The target is the exodeoxyribonuclease 7 small subunit from Bacteroidaceae; the sequence shown may be one domain of it.

Target: MPVPKKKETYSQAMARLEKIVNQIDNNELEIDQLAEKIKEANEIIAFCESKLTKADREIEKILAEKQESEE

Starting binder: MEEEEEEEIRRLVALFLRFLVELLDPLASRKESSRHSEREALLELYDELQDMKEEFKKNGVNPELIEIVDLLISAFEVRRKRFERRQ

Modelled complex:
């Protein structure tokens, strides 16, 4: 089944996550939908954490390259 | 009745997920001073989820509710393990 591939930014992922939490908090989901939404939320959180970790590693790389050029 | 239990579970799920969302913001910034209290809160909430799972198993609660608690435990465990790895 072809699904359009969209690159999701950190901000977009955070917005989706907030929407899921609000749906649960507002009693808009049935119990059997709840497990699915929790899995989705956890995936979004993992994605966001991965983006943050990658950004930290890129910054460390740049700083290391600057140090090397000072030689 | 059962509606009351379902409402409580939804409220707990929202509370626990909101806590995880809050952890994302501090990870994006350098907020070292708040890490200690976040770690303590995370460990405390993780223990509460484990206790809740055991109570549900003892009382023969609907397996769907146990699965929901398990999913939350899994999400928190990833973050708990990150806090265990320190220098």
């Amino acid at each position: 089944m072809p699904v359009p591939k969209k690159k999701e930014t950190y901000s977009q992922a955070m917005a989706r996550l907030e929407k899921i939490v609000n749906q649960i908090d507002n009693n808009e989901l049935e119990i059997d939908q709840l497990a699915e939404k929790i899995k989705e939320a956890n995936e979004i959180i993992a994605f966001c954490e991965s983006k943050l970790t990658k950004a930290d590693r890129e910054i460390e790389k740049i700083l290391a390259e600057k140090q090397e050029s000072e030689e | 009745m059962e509606e009351e239990e379902e409402e409580e579970i939804r409220r707990l799920v929202a509370l626990f997920l909101r806590f995880l969302v809050e952890l994302l913001d501090p990870l994006a910034s350098r907020k070292e001073s708040s890490r200690h209290s976040e770690r303590e809160a995370l460990l405390e909430l993780y223990d509460e989820l484990q206790d809740m799972k055991e109570e549900f198993k003892k009382n023969g609660v609907n397996p769907e509710l146990i699965e929901i608690v398990d999913l939350l435990i899994s999400a928190f465990e990833v973050r708990r393990k990150r806090f265990e790895r320190r220098q």

All structures and binding effects described here are calculated; none has been measured.

Variant A14S, L71F, A75V: predicted target affinity versus the baseline, here the starting binder, is lower. In the baseline, binder Ala14 on helix 1 rests against target Asp25, and binder Leu71 on helix 4 covers target Ala35, Ile38 and Lys39. Binder Ala75, also on helix 4, only grazes target Asn42. The model does not place this variant reliably on the target, so its new contacts cannot be read and the drop stays unexplained. The baseline is unchanged.

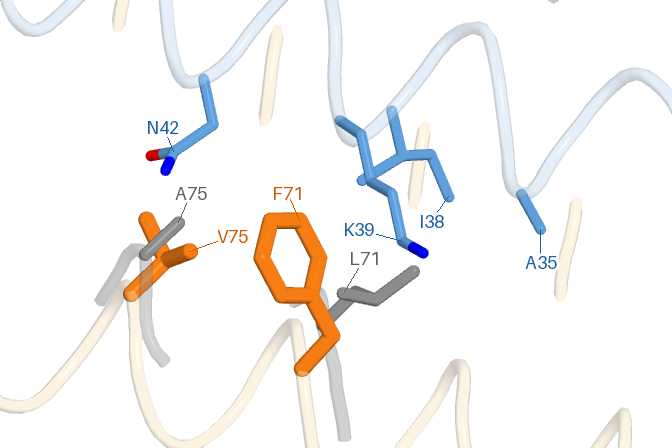
Close-up of L71F and A75V, with the old side chains in gray, the new ones in orange, and target residues Ala35, Ile38, Lys39 and Asn42 in blue. The close-ups each come from a single predicted structure, whose polar contacts are dashed; the text follows the consensus of the predictions, so the two can differ.

Evaluated R10Y, L20M, both on helix 1. This binder is predicted to bind more strongly than the baseline. Binder Arg10 lies against target Asn27 and hydrogen-bonds to the backbone of target Leu29. Tyr10 hydrogen-bonds to the backbones of target Leu29 and Ile31 and also covers the side chains of Ile31 and Leu34. Met20 keeps Leu20's contact with target Ile45. Trading a charged side chain for an aromatic one may suit this greasy patch, though the two edits are not separated. Both carry forward.

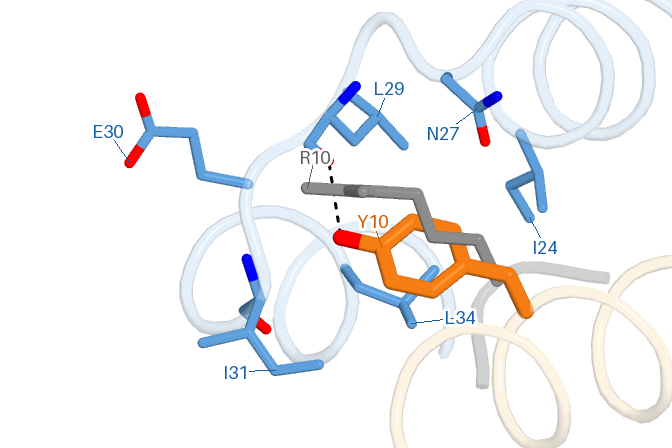
Close-up of R10Y, with target residues Ile24, Asn27, Leu29, Glu30, Ile31 and Leu34.

Our model suggests that A28R, M52L, R82A does not affect recognition of the target. Binder residues 28 on helix 2 and 52 on helix 3 have no steady target contact before or after. On helix 4, binder Arg82 lies along target Glu49 and hydrogen-bonds to target Thr53; Ala82 only brushes Glu49. Losing those contacts has no visible cost in this combination. The baseline stays.

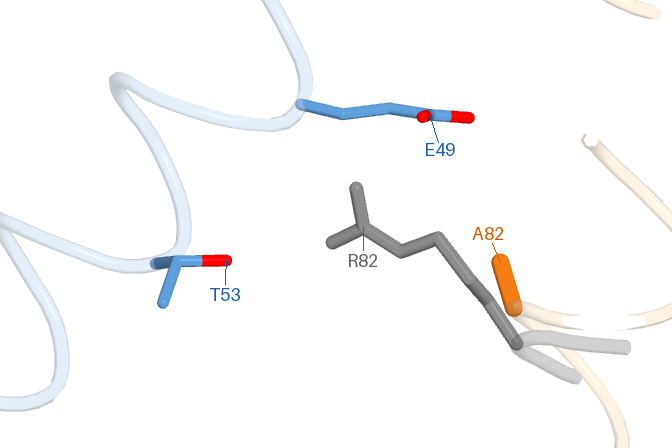
Close-up of R82A, with target residues Glu49 and Thr53.

Entry note: the L17V variant of this binder is predicted to bind the target less tightly than the baseline. Binder Leu17, on helix 1, sits against target Val21 and Ala41. Val17 still meets target Val21 and gains target Leu17, but loses Ala41. Binder Leu24 picks up target Glu49 and Leu52, without rescuing the design. Since this is a single edit, the predicted drop belongs to it; a likely reason is that the smaller valine fills less of the greasy space. It is not kept.

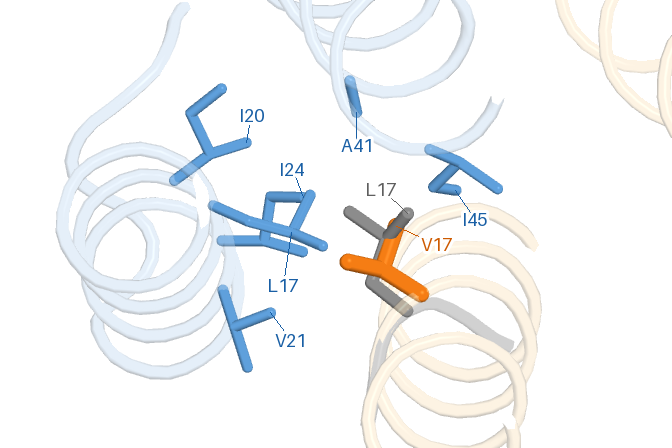
Close-up of L17V, with target residues Leu17, Ile20, Val21, Ile24, Ala41 and Ile45.

The likely effect of A14L, A28R, F76A is that predicted binding gets stronger. Binder Ala14 only skims target Val21, Ile24 and Asp25, whereas Leu14 settles firmly against all three. Binder residues 28 on helix 2 and 76 on helix 4 have no steady target contact in either version. The larger greasy side chain at 14 is the most plausible source of the gain, but no variant isolates it. All three edits enter the baseline.

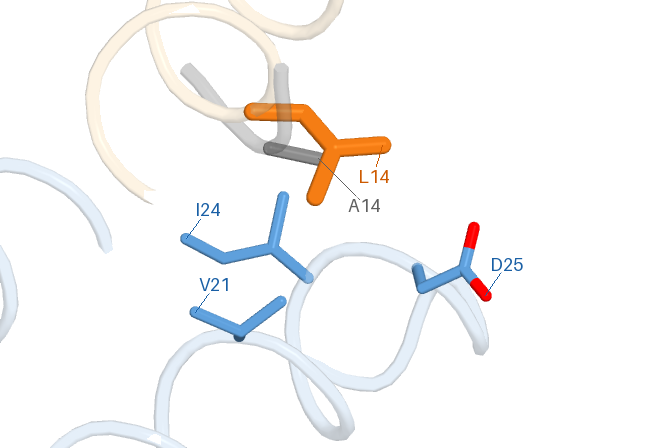
Close-up of A14L, with target residues Val21, Ile24 and Asp25.

After Y10K, L14N, the binder is predicted to bind more loosely. Lys10 retains a hydrogen bond to the backbone of target Leu29 and adds one to target Asn27, but gives up target Ile31 and Leu34. Asn14 hydrogen-bonds to target Asp25 and still touches Ile24, while contact with Val21 is lost. Both edits put more polar side chains against greasy target residues, which may explain the drop; their shares are unknown. Neither is kept.

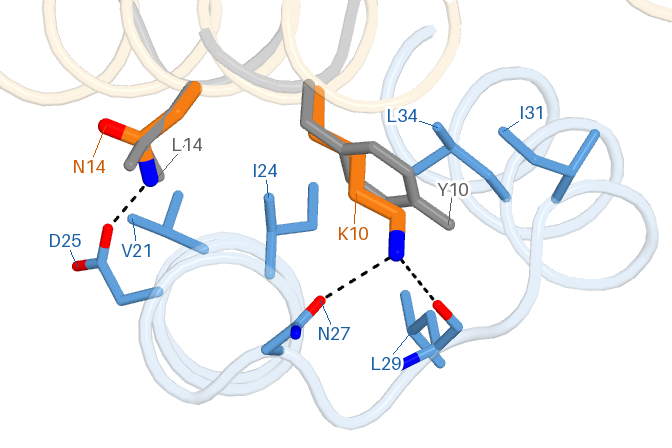
Close-up of Y10K and L14N, with target residues Val21, Ile24, Asp25, Asn27, Leu29, Ile31 and Leu34.

Variant L17Y, R79T, R82V: predicted target affinity versus the baseline is similar. Binder Tyr17 leaves target Val21 for Ile38, Ala41 and Ile45, and hydrogen-bonds to target Asn42. On helix 4, binder Arg79 and Arg82 each form a salt bridge with target Glu49. Thr79 merely grazes Ile45, and Val82 lies against Glu49 and Leu52. The tyrosine's new contacts may offset the lost charge pairs. The baseline stays.

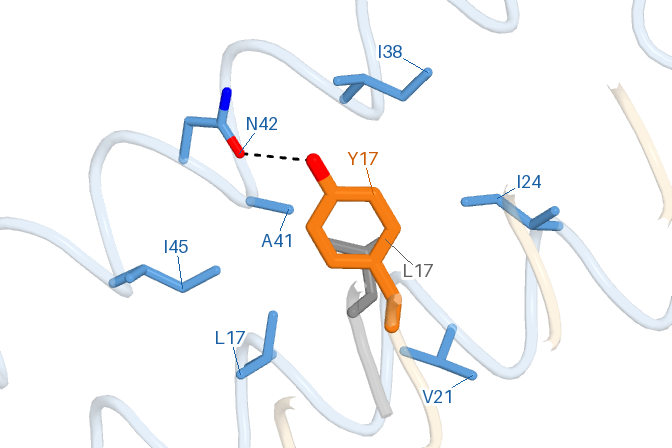
Close-up of L17Y, with target residues Leu17, Val21, Ile24, Ile38, Ala41, Asn42 and Ile45.

Evaluated V13L, M20V, R30G. This binder is predicted to bind about as strongly as the baseline. Binder Val13, on helix 1, covers target Leu34 and Ile38; Leu13 also reaches Ile24. Val20 keeps Met20's contact with target Ile45, and residue 30 on helix 2 has no steady contact either way. Elsewhere, binder Glu67 loses its salt bridge with target Lys39. One greasy side chain seems to do much the same job as another at 13 and 20. None of the edits is kept.

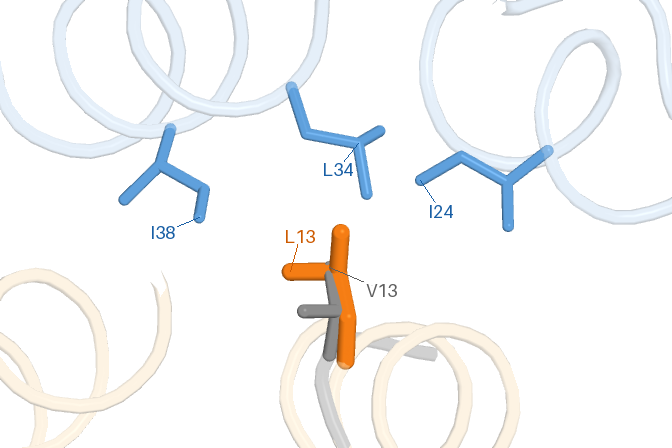
Close-up of V13L, with target residues Ile24, Leu34 and Ile38.

Our model suggests that I68V, R86Q does not affect recognition of the target. Binder Ile68, on helix 4, spans target Ile31, Leu34, Ala35 and Ile38. The smaller Val68 holds only Ile31 and Ala35. Residue 86, farther along the same helix, has no steady target contact before or after. The lost contacts at 68 bring no predicted penalty here, and the baseline stays.

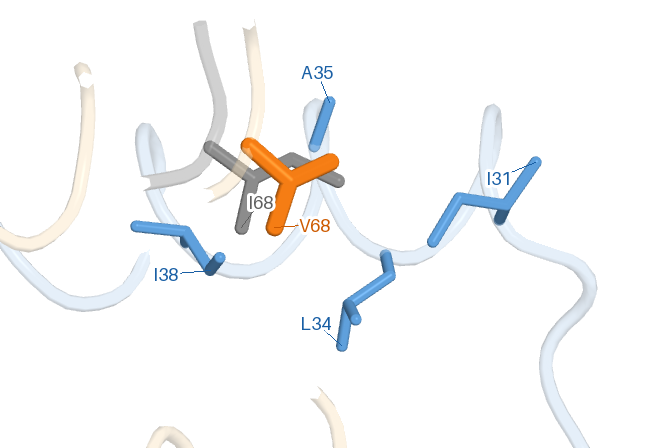
Close-up of I68V, with target residues Ile31, Leu34, Ala35 and Ile38.

Entry note: the R79M variant of this binder is predicted to bind the target more tightly than the baseline. Binder Arg79, on helix 4, lies on target Glu49 and forms a salt bridge with it. Met79 gives up that charge pair but touches both Ile45 and Glu49. Binder Arg82 also loses its salt bridge with Glu49 and gains contact with target Leu52. This edit stands alone, so the predicted gain is its own; a flexible greasy side chain probably suits Ile45 better than a charged one. It carries forward.

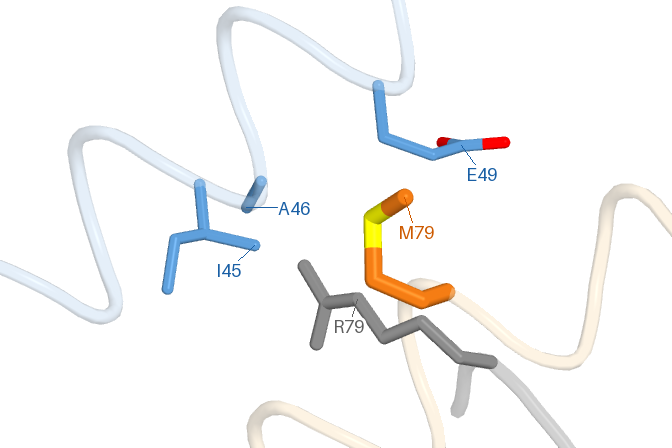
Close-up of R79M, with target residues Ile45, Ala46 and Glu49.

The likely effect of A75G is that predicted binding gets neither stronger nor weaker. Binder Ala75, on helix 4, only skims target Asn42 and Ile45, and Gly75 does the same. With so little side chain involved on either side of the swap, a flat result is unsurprising. The baseline keeps alanine.

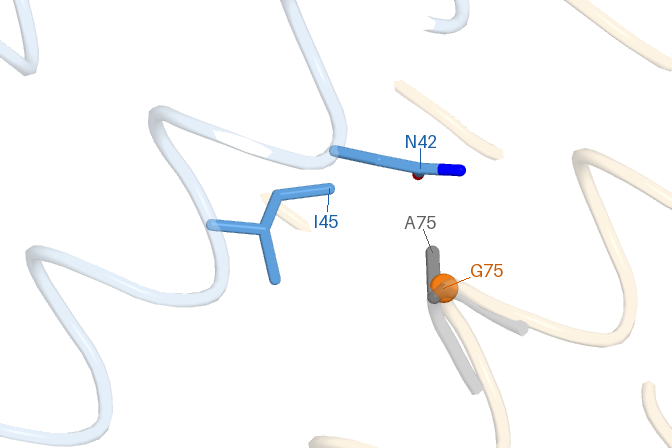
Close-up of A75G, with target residues Asn42 and Ile45.

After Y10P, M20V, the binder is predicted to bind as before. Pro10 loses both of Tyr10's hydrogen bonds, to the backbones of target Leu29 and Ile31, along with the contact to the Ile31 side chain; it keeps Leu34. Val20 again holds target Ile45. Binder Leu14 and Leu17 both gain target Val21, which may make up for some of the loss. The baseline is unchanged.

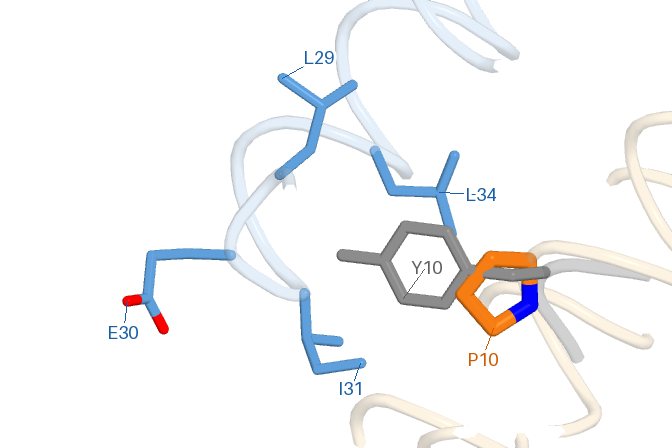
Close-up of Y10P, with target residues Leu29, Glu30, Ile31 and Leu34.

Variant E67M, L72V, R82G, all on helix 4: predicted target affinity versus the baseline is similar. Met67 loses Glu67's salt bridge with target Lys39, and Val72 keeps Leu72's contact with target Ile38. Binder Arg82 touches target Glu49 and Leu52 and pairs with Asp56; Gly82 barely reaches Glu49 and Thr53. Binder Arg86 now forms a salt bridge with Glu49, so a nearby positive charge may partly compensate. The baseline stays.

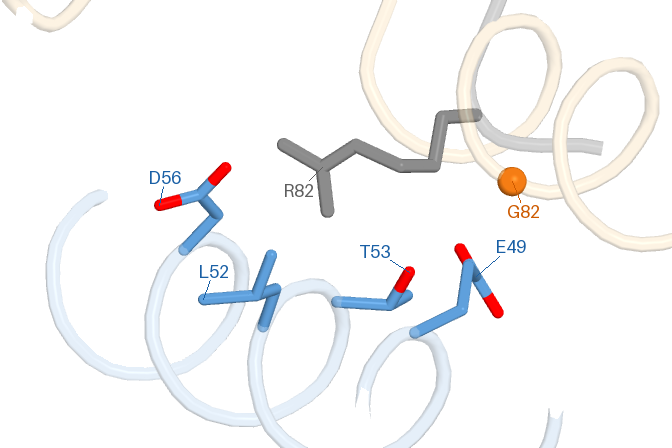
Close-up of R82G, with target residues Glu49, Leu52, Thr53 and Asp56.

Evaluated E2P, E64I. This binder is predicted to bind more strongly than the baseline. Binder residue 2, at the start of helix 1, has no steady target contact before or after. On helix 4, Glu64 touches target Ile31 and Asp32 and hydrogen-bonds to the backbone of Asp32; Ile64 instead covers Ile31 and Ala35. Removing a negative charge beside Asp32 and adding greasy contact could both help, though E2P is not ruled out as a contributor. Both edits carry forward.

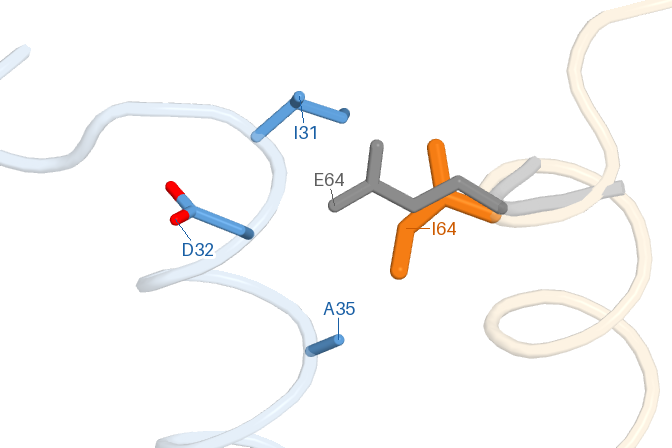
Close-up of E64I, with target residues Ile31, Asp32 and Ala35.

Our model suggests that E5Q, F16Y, both on helix 1, hinders recognition of the target. Residue 5 has no steady target contact in either form. Binder Phe16 has none either, while Tyr16 gains a hydrogen bond to target Asn42 and contact with Ile45. The visible contacts improve, so they do not explain the predicted loss. Neither edit is kept.

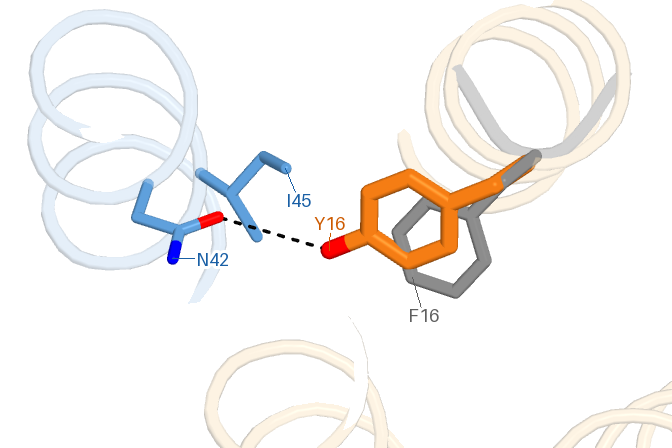
Close-up of F16Y, with target residues Asn42 and Ile45.

Entry note: the Y10F, L65Y, I68M variant of this binder is predicted to bind the target about as tightly as the baseline. Phe10 loses Tyr10's hydrogen bonds but covers target Leu29, Ile31 and Leu34. On helix 4, Tyr65 keeps Leu65's contact with Ile31, and Met68 keeps all four of Ile68's partners. The greasy surface is largely preserved, which fits the flat result. The baseline stays.

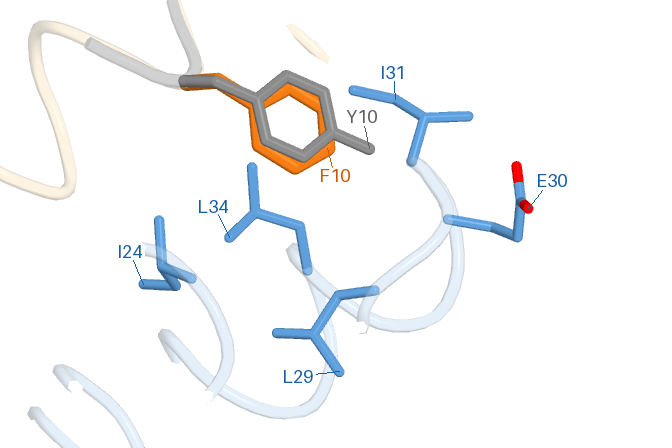
Close-up of Y10F, with target residues Ile24, Leu29, Glu30, Ile31 and Leu34.

The likely effect of E84A is that predicted binding gets neither stronger nor weaker. Binder residue 84, on helix 4, has no steady target contact as glutamate or alanine. Binder Arg82 loses a hydrogen bond to the backbone of target Leu52, with no visible cost. The baseline keeps glutamate.

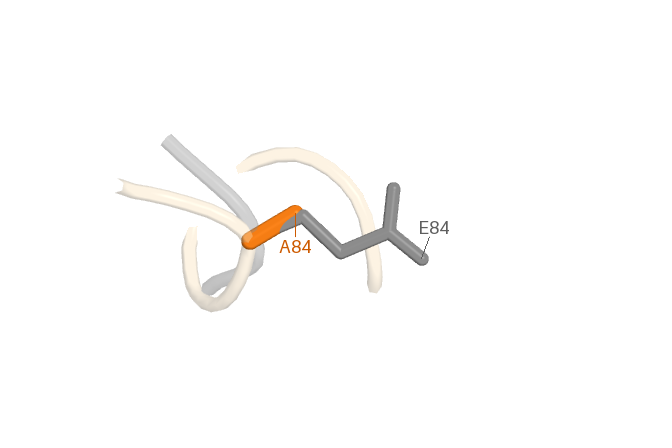
Close-up of E84A, with no target residue close enough to be drawn.

After L14W, I68L, L71Q, the binder is predicted to bind more loosely. Trp14 still meets target Ile24 and Asp25, and Leu68 keeps all of Ile68's contacts. Gln71, on helix 4, hydrogen-bonds to target Asn42 but loses Lys39. Binder Arg18 also loses its salt bridge with target Asp25. That missing charge pair may contribute, but the three edits cannot be separated. None is kept.

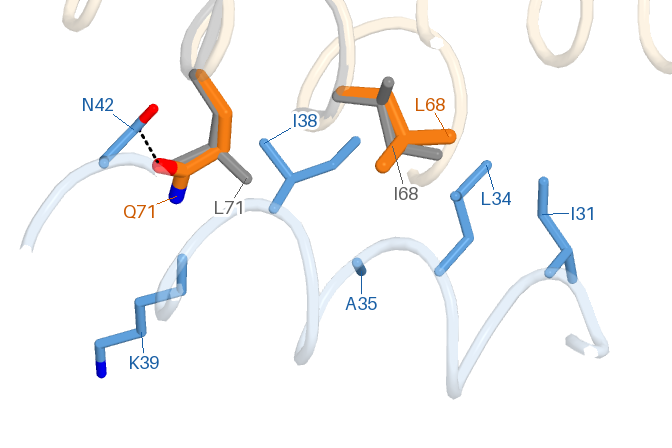
Close-up of I68L and L71Q, with target residues Ile31, Leu34, Ala35, Ile38, Lys39 and Asn42.

Variant S37K: predicted target affinity versus the baseline is similar. Binder residue 37, on helix 3, has no steady target contact as serine or lysine, so a new charge there has little to act on. The baseline keeps serine.

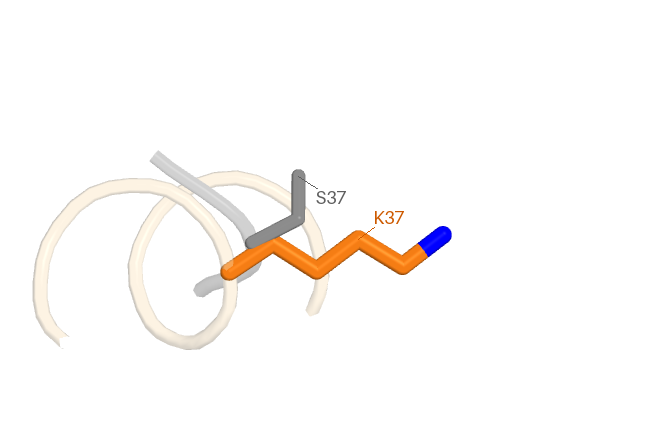
Close-up of S37K, with no target residue close enough to be drawn.

The overall best is therefore the baseline that carries R10Y, L20M, A14L, A28R, F76A, R79M, E2P and E64I. It is predicted to bind far more strongly than the starting binder, and the model is confident of its interface.

Final binder: MPEEEEEEIYRLVLLFLRFMVELLDPLRSRKESSRHSEREALLELYDELQDMKEEFKKNGVNPILIEIVDLLISAAEVMRKRFERRQ

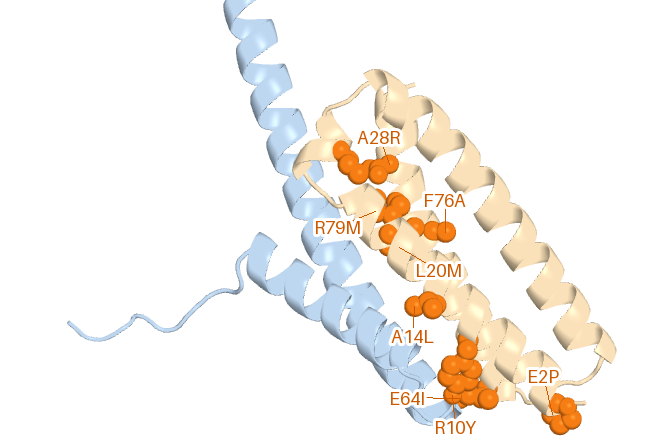
The whole final complex, with the target in pale blue, the binder in pale orange, and the side chains that differ from the start as orange spheres.

The predictions favor a binder that lays two helices along the target's greasy strip. From helix 1, positions 10, 13, 14, 17, 20, 21 and 24 carry much of the contact; from helix 4, positions 64, 65, 68, 71, 72 and 79 do.

Position 17 wants a side chain that fills space: valine alone lowers predicted binding, while tyrosine is tolerated alongside other edits. At 79, methionine beside target Ile45 is favored over arginine, even at the cost of a salt bridge with Glu49. The valine and methionine results each rest on a single edit.

The other lessons are less certain. Position 14 seems to want leucine: serine, asparagine and tryptophan all appear in variants predicted to be weaker, though never alone. Position 10 accepts tyrosine, phenylalanine or proline, so tyrosine's hydrogen bonds look dispensable, whereas lysine appears in a weaker pair. Isoleucine at 64 looks better than glutamate near target Asp32. Positions 13, 20, 68 and 72 tolerate swaps between greasy side chains. Leucine at 71 is the safest choice, since phenylalanine and glutamine both occur in weaker combinations.

Charges belong at the rim. Binder Arg18 pairs with target Asp25, Glu67 with Lys39, and Arg82 with Asp56, yet variants without the charge at 67 or 82 hold their predicted strength. What to avoid is polar or charged groups pressed against the greasy strip, undersized side chains at 17, and counting contacts as proof: tyrosine at 16 adds them in a variant predicted to be weaker.